User: How does a binder hold a site that mixes acidic side chains, exposed glycine backbone and a few hydrophobic rings? The target is bacterial small ribosomal subunit protein uS8, and the binder is a 64-residue helical miniprotein.

Target: MSRTDPIADFITVLRNGVRAGRTEVTFPHSRMNESIARLLGREGFIERVEVTNQPGKRRFRRKWLRVHLRYFDELRRDSPLSHIGRVSKPGLRVYRGHKELPPVRGGSGVRIVSTSQGVITDIEARRRGIGGEVLVEVW

Starting binder: DARIASDLEFLARVPGAVRRREHFRRYARSVRRAGKGDAARRVLRRLGREDPIIEEMLRAFLAQ

Predicted complex (target, then binder):
């Protein structure tokens, strides 16, 4: 488990799960990764995300994200999640104003942006006239 | 064809029109490749009577 970039680790798990044709993947919970996953579901890249609790000793209680992956086909070879990449990194943060968020792939892709008003898509950030830290890019 | 109906309802919920159309384009190609084009057309017609977004998908499907 990487402690330096949990977002990068999470999206790697998503990417590998899709490439392997898995129906679901799990990852330790964080509010940031939950927010990212919920946006991915809303935008049609994954089926849904759940937060689950694991019962156990009090000091070992841990929440998990369970991500249900989506495919266009029964053989799970073709997923709406074609690409997901880390943009802002701990060693090189990327901040953009709302005018610096041009559409990804003509609008078929999205950026997920951490803003003062929450974690939102680049489309919503432009609509609100706000910018923020560009976390990931998806298409 | 309950699976196709579920897939179409999921796609109809995608809020961005450009992204929704791209997702549907890829879905349509996939179901045709699987030999399920006729089933998809039937479900699109059925659901499209009640949902203008699915009616748009039907028009795109028939136009190929």
């Amino acid at each position: 488990m990487s402690r330096t970039d949990p977002i990068a680790d999470f999206i790697t798990v998503l990417r590998n799960g899709v490439r392997a044709g898995r129906t679901e993947v799990t990852f330790p919970h964080s509010r940031m990764n939950e927010s990212i996953a919920r946006l991915l579901g809303r935008e049609g890249f994954i089926e849904r995300v759940e937060v689950t609790n694991q019962p156990g000793k009090r000091r070992f209680r841990r929440k998990w994200l369970r991500v249900h992956l989506r495919y266009f086909d029964e053989l799970r070879r073709d997923s709406p999640l074609s690409h997901i990449g880390r943009v802002s990194k701990p060693g090189l943060r990327v901040y953009r104003g709302h005018k610096e968020l041009p559409p990804v792939r003509g609008g078929s892709g999205v950026r997920i942006v951490s803003t003062s008003q929450g974690v939102i898509t680049d489309i919503e950030a432009r609509r609100r006239g706000i910018g923020g830290e560009v976390l990931v890019e998806v298409w | 064809d309950a699976r196709i109906a579920s897939d179409l309802e999921f796609l109809a919920r995608v809020p961005g029109a450009v992204r929704r159309r791209e997702h549907f384009r890829r879905y349509a190609r996939s179901v045709r490749r699987a030999g399920k084009g006729d089933a998809a057309r039937r479900v699109l017609r059925r659901l499209g009577r009640e949902d203008p977004i699915i009616e748009e998908m039907l028009r795109a499907f028939l136009a190929q």

Model: It needs to match charge and shape together. Initially, binder Asp7, Arg19, Arg26 and Lys36 pair with target Arg70, Glu43, Asp78 and Glu74, respectively. All structures and binding outcomes here come from computed models of the complex, not measurements. Each variant is compared with the reference, the best design so far.

User: What do the binder swaps Val14Ile/Glu22Gln do?

Model: They come out ahead in the prediction and become the reference. Loop residue 14 moves from target Glu43 to Gly44, while residue 22 in helix 2 eases off target Ser108. Binder His23 gains packing against target Phe72 and Pro80. Neither swap can be credited alone.

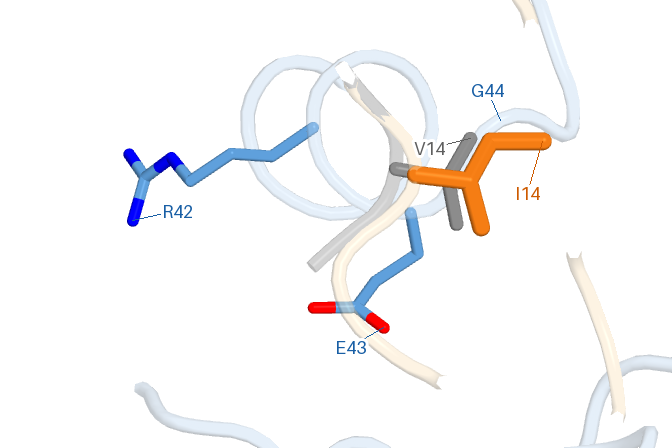
Val14Ile beside target Arg42, Glu43 and Gly44, with the old side chain gray, the new one orange and target residues blue. Here and below, any dashes link polar atoms that lie close in one sampled model; a bond that most other predictions lack is treated as absent in the text.

User: And Val18Thr/Gln64Ser?

Model: Predicted affinity falls. Val18 in helix 2 rests against target Gly107 and Ser108, which the more polar threonine only grazes. Terminal residue 64 has no lasting contact either way.

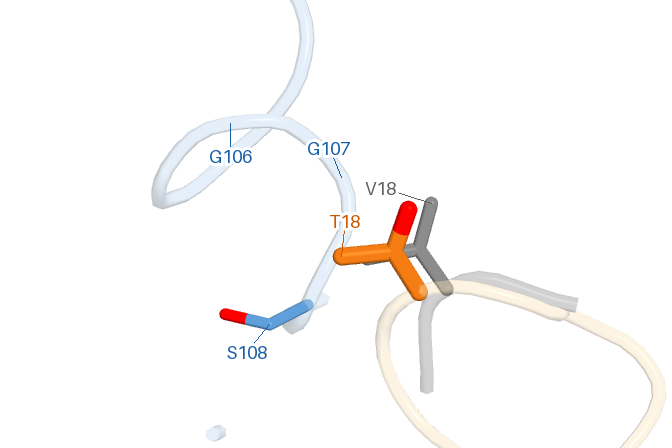
Val18Thr near target Gly106, Gly107 and Ser108.

User: What about Arg13His/Val18Glu/Arg19Pro/Lys36Met?

Model: This variant is predicted to bind far worse, and cannot be placed reliably. It removes the side chains that bridge to target Glu43 and Glu74, and proline may also distort helix 2.

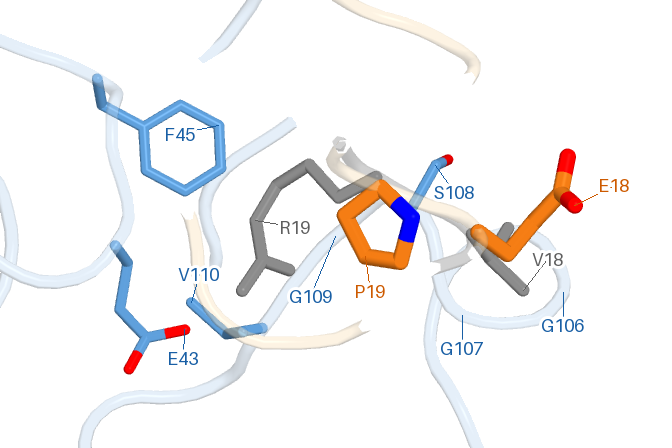
Arg19Pro and Val18Glu laid onto the reference pose, near target Glu43, Phe45 and Ser108.

User: How does Arg26Ile/Tyr27Trp fare in helix 2?

Model: It comes out far behind in the prediction, with no dependable placement. Both original residues lean on target Phe72, and Arg26 also bonds to target Asp78, Ser82 and the Ser79 backbone. Isoleucine cannot supply those polar links, though tryptophan's bulk may contribute.

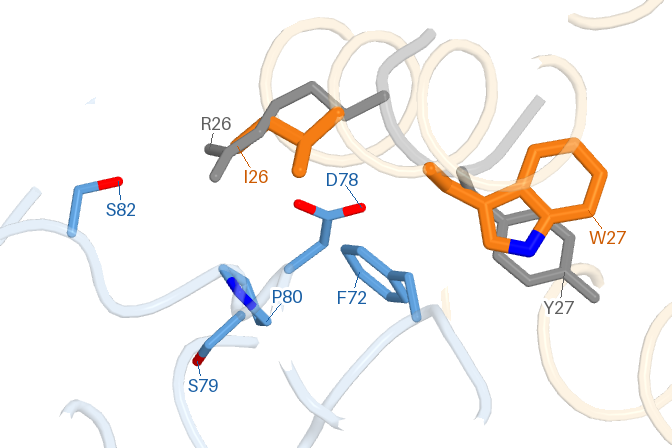
Arg26Ile and Tyr27Trp near target Phe72, Asp78 and Ser79.

User: What happens with Gln22Leu/His23Met?

Model: Predicted affinity falls sharply. Leu22 settles against target Ser108, and Met23 adds target Phe45 to histidine's partners. Binder Ser30 loses its hold on target Phe72 and Asp73, but the contacts do not clearly explain so large a drop.

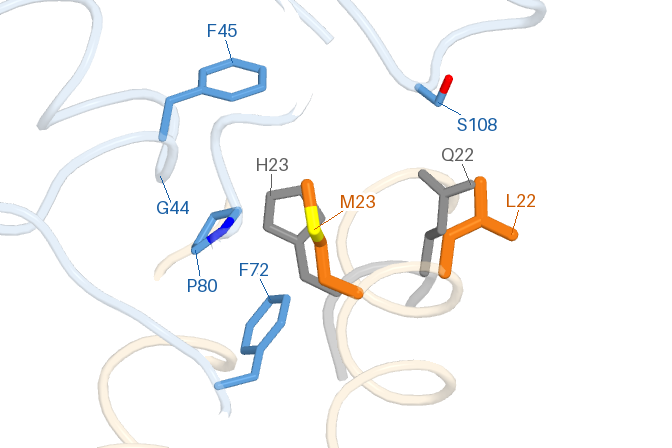
His23Met and Gln22Leu near target Phe45, Phe72, Pro80 and Ser108.

User: And Val18Ile/Ser30Glu, both in helix 2?

Model: The pair is predicted to bind much worse. Glu30 gives up serine's hydrogen bond to the target's Phe72 backbone and brings negative charge beside its Asp73 and Asp78, probably causing repulsion. Ile18 keeps target Gly107 but loses Ser108.

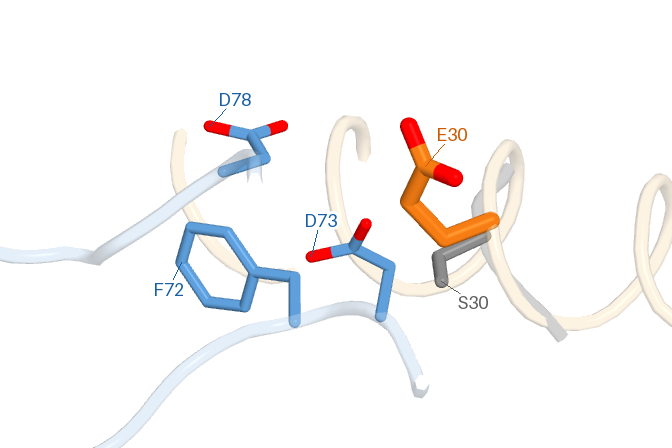
Ser30Glu beside target Phe72, Asp73 and Asp78.

User: What follows from Phe10Asp/His23Ile/Arg26Ile/Lys36His?

Model: A large fall in predicted affinity. The binder sits differently, and none of the four new residues holds the target. Removing aromatic packing and two salt bridges together probably leaves too little to anchor the original arrangement.

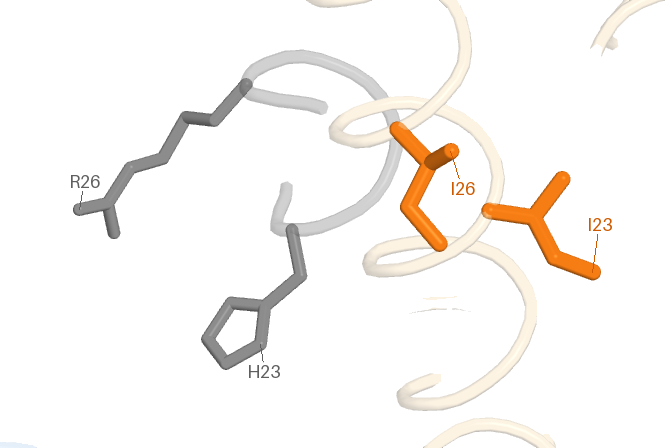
Arg26Ile and His23Ile, with the reference binder laid onto the variant's pose.

User: How about Arg26Thr/Ser30Leu?

Model: It lands far behind in the prediction. Leu30 touches target Phe72 and Asp78, but Thr26 loses all of arginine's contacts and the binder shifts. Threonine, short and neutral, seems unable to replace that network.

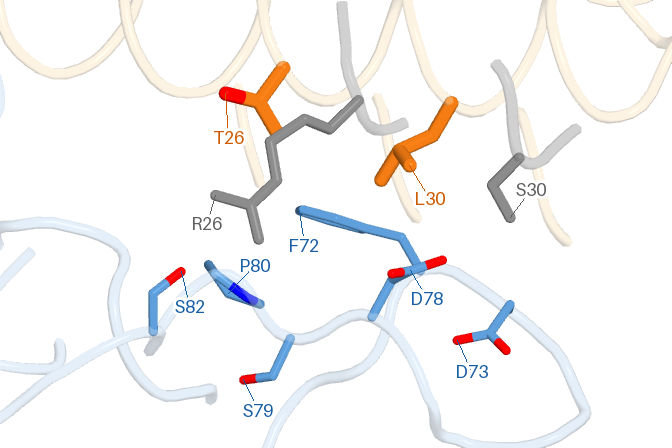
Ser30Leu and Arg26Thr near target Phe72, Asp73 and Asp78.

User: What does Ala17Pro/Gln22Leu/His23Phe/Met57Trp do?

Model: It is predicted to bind better and becomes the reference. Phe23 keeps target Phe72 and Pro80 and adds Phe45. Leu22 only brushes target Ser108, while residues 17 and 57 make no lasting contact. Methionine at 23 reaches the same three partners, also alongside Leu22, so a flat hydrophobic ring may fit better, although its effect is not isolated.

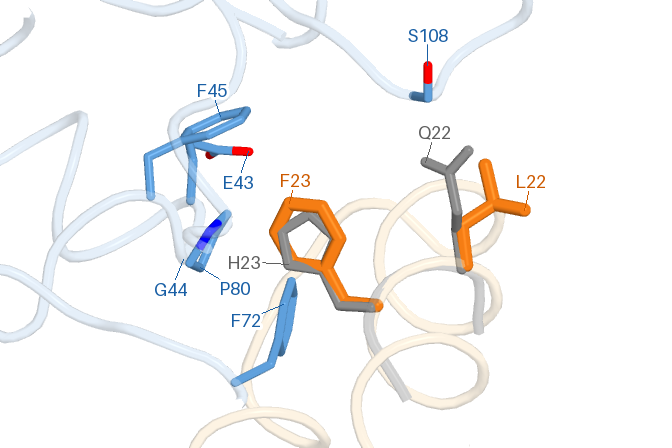
His23Phe and Gln22Leu near target Phe45, Phe72, Pro80 and Ser108.

User: And Phe10Ile/Val18Leu?

Model: Predicted affinity drops steeply. Phe10 in helix 1 spans target Gly44, Glu47 and Arg70, whereas isoleucine reaches only Arg70. Residue 18 still meets target Gly107, so the lost ring is the likelier cause.

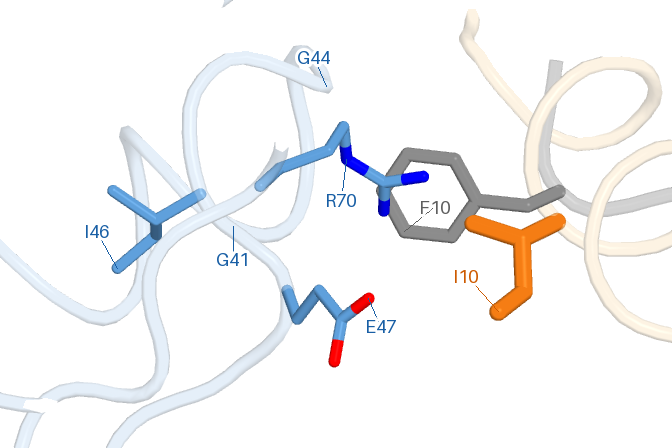
Phe10Ile near target Gly44, Glu47 and Arg70.

User: What about Glu9Leu/Gly16Ser/Val18Thr/Gln64Ser?

Model: Predicted affinity rises, making this the reference. Loop residue Ser16 gains a hydrogen bond to the target's Gly107 backbone, and Thr18 touches target Ser108 as well as Gly107. Residues 9 and 64 stay unengaged. Val18Thr/Gln64Ser alone loses on an earlier reference, so Ser16 plausibly helps, though Leu9 or the changed background could matter.

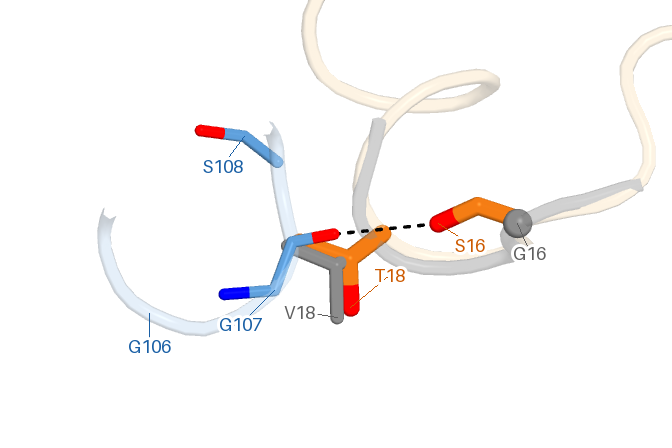
Val18Thr and Gly16Ser beside target Gly106, Gly107 and Ser108.

User: How does Ile14Leu/Pro15Tyr/Thr18Leu/Ser30Ile compare?

Model: It is predicted to bind far worse. Loop residues 14 and 15 leave target Glu43, Leu18 only skims target Gly107, and Ile30 lacks serine's hydrogen bond. The binder's Ser16 hydrogen bond and Arg26 salt bridge also vanish, so the cost may be spread widely.

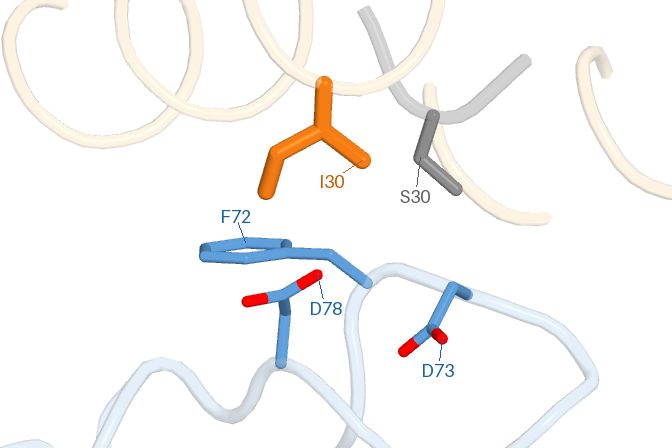
Ser30Ile beside target Phe72, Asp73 and Asp78.

User: And Ala2Pro/Ser30Ala/Trp57Gln/Ala60Glu?

Model: It comes out about level in the prediction, so the reference stays. Ala30 still nestles against target Phe72 and Asp73, suggesting that serine's hydrogen bond is dispensable. The other three positions have no stable contact before or after.

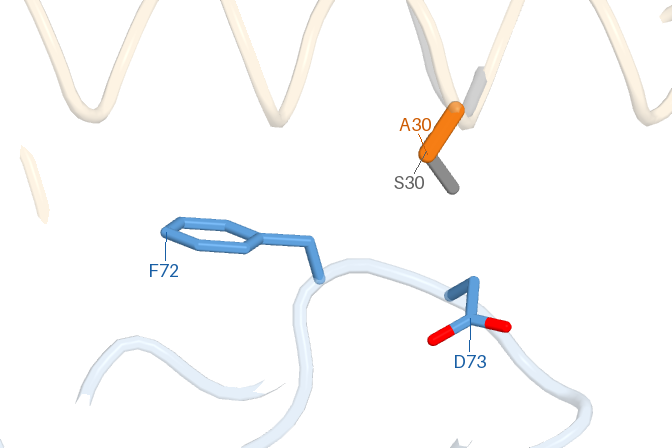
Ser30Ala beside target Phe72 and Asp73.

User: What does Thr18Val/Ser30Ala do?

Model: Predicted affinity is essentially unchanged, and neither swap is kept. Valine covers target Gly107 and Ser108 as threonine does, and Ala30 again preserves the packing. Neither hydroxyl appears essential here.

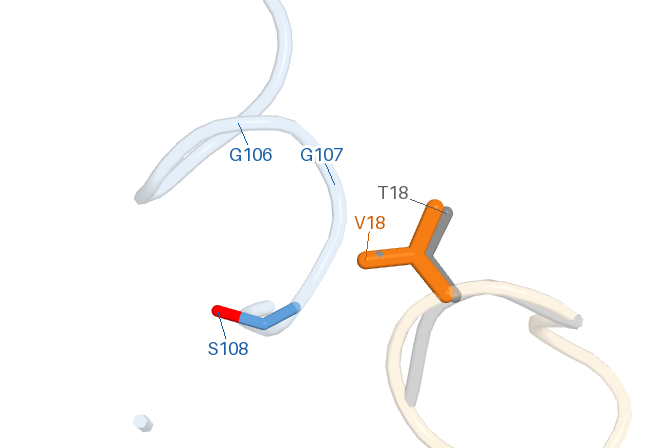
Thr18Val near target Gly106, Gly107 and Ser108.

User: How about Phe10Glu/Ser16Tyr/Thr18Gln/Arg26Phe?

Model: The prediction puts it far behind. Glu10 pairs with target Arg70 but sits near the like-charged Glu47, and binder Asp7 loses its own bridge. Phe26 keeps target Phe72 without arginine's polar links, while Tyr16 and Gln18 loosen contact with target Gly107.

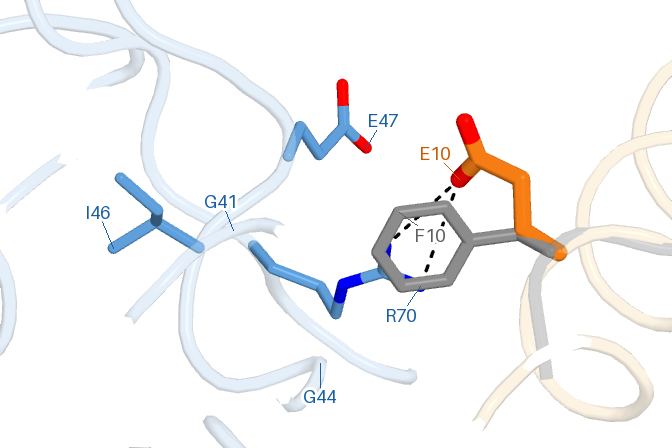
Phe10Glu near target Gly44, Glu47 and Arg70.

User: And Phe10Asn/Ser16Lys/Tyr27Leu/Arg29Lys?

Model: This variant is predicted to bind much worse. Asn10 scarcely reaches target Arg70, Leu27 only grazes target Phe72, and Lys16 loses serine's hydrogen bond. Lys29 keeps arginine's charge but not its bridge to target Asp78. Any of these losses could contribute.

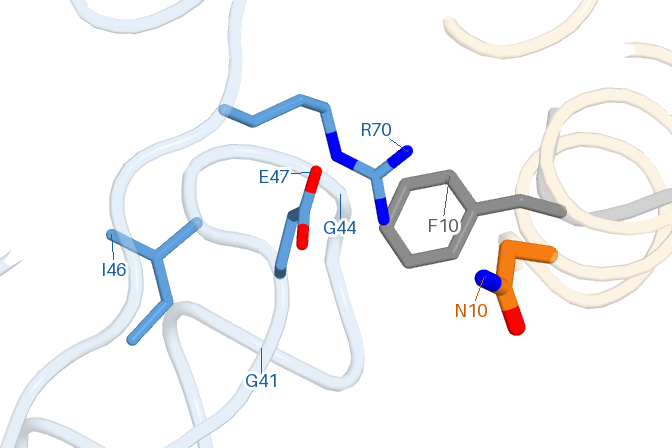
Phe10Asn near target Gly44, Glu47 and Arg70.

User: What happens with Leu22His/Ser30His?

Model: Predicted binding holds about steady, and the reference stands. Residue 22 remains at the fringe of target Ser108. His30 trades the hydrogen bond to target Phe72 for one to Asp78, suggesting room for a larger polar residue.

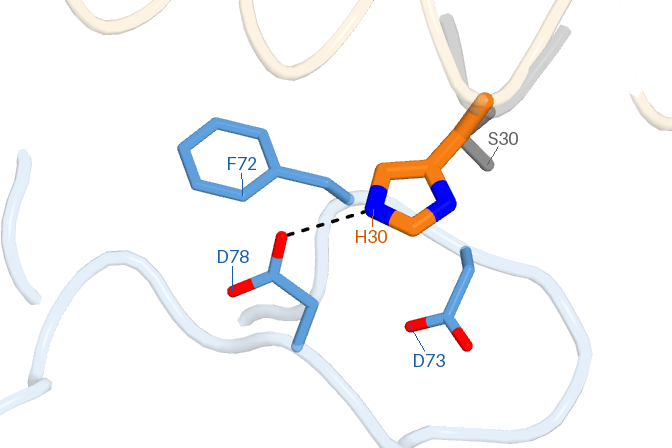
Ser30His beside target Phe72, Asp73 and Asp78.

User: Which design is best overall, and what does this target want?

Model: The best carries Glu9Leu/Val14Ile/Gly16Ser/Ala17Pro/Val18Thr/Glu22Leu/His23Phe/Met57Trp/Gln64Ser. It is predicted to bind far better than the start, with a confidently modelled interface.

Final binder: DARIASDLLFLARIPSPTRRRLFFRRYARSVRRAGKGDAARRVLRRLGREDPIIEEWLRAFLAS

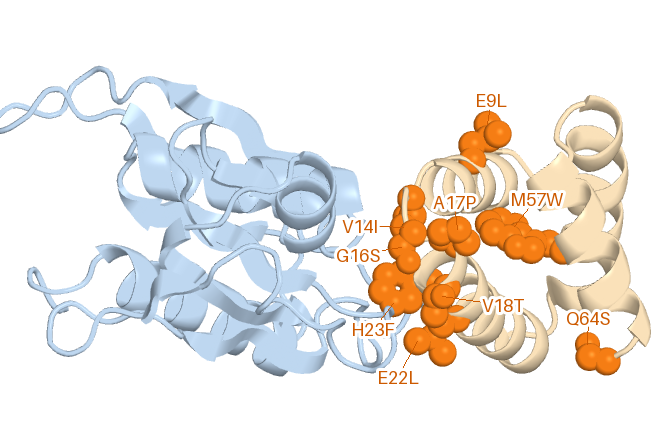
The final complex, with the target pale blue, the binder pale orange and side chains that differ from the start as orange spheres.

The predictions favor aromatic packing surrounded by matched charges. Binder Phe10 covers target Gly44, Glu47 and Arg70, binder Phe23 meets target Phe45, Phe72 and Pro80, and binder Tyr27 adds to the packing on Phe72. Binder Arg19 and Arg26 combine backbone hydrogen bonds with salt bridges to target Glu43 and Asp78, supported by bridges from binder Asp7, Arg29 and Lys36.

Beside the target's Gly107 loop, they favor compact residues: serine at binder position 16 and threonine or valine at 18. Position 30 accepts serine, alanine or histidine. They disfavor replacing Phe10 or Arg26, proline at 19, larger residues at 18, and glutamate, leucine or isoleucine at 30. Since the swaps come in groups, each single-position preference remains an inference.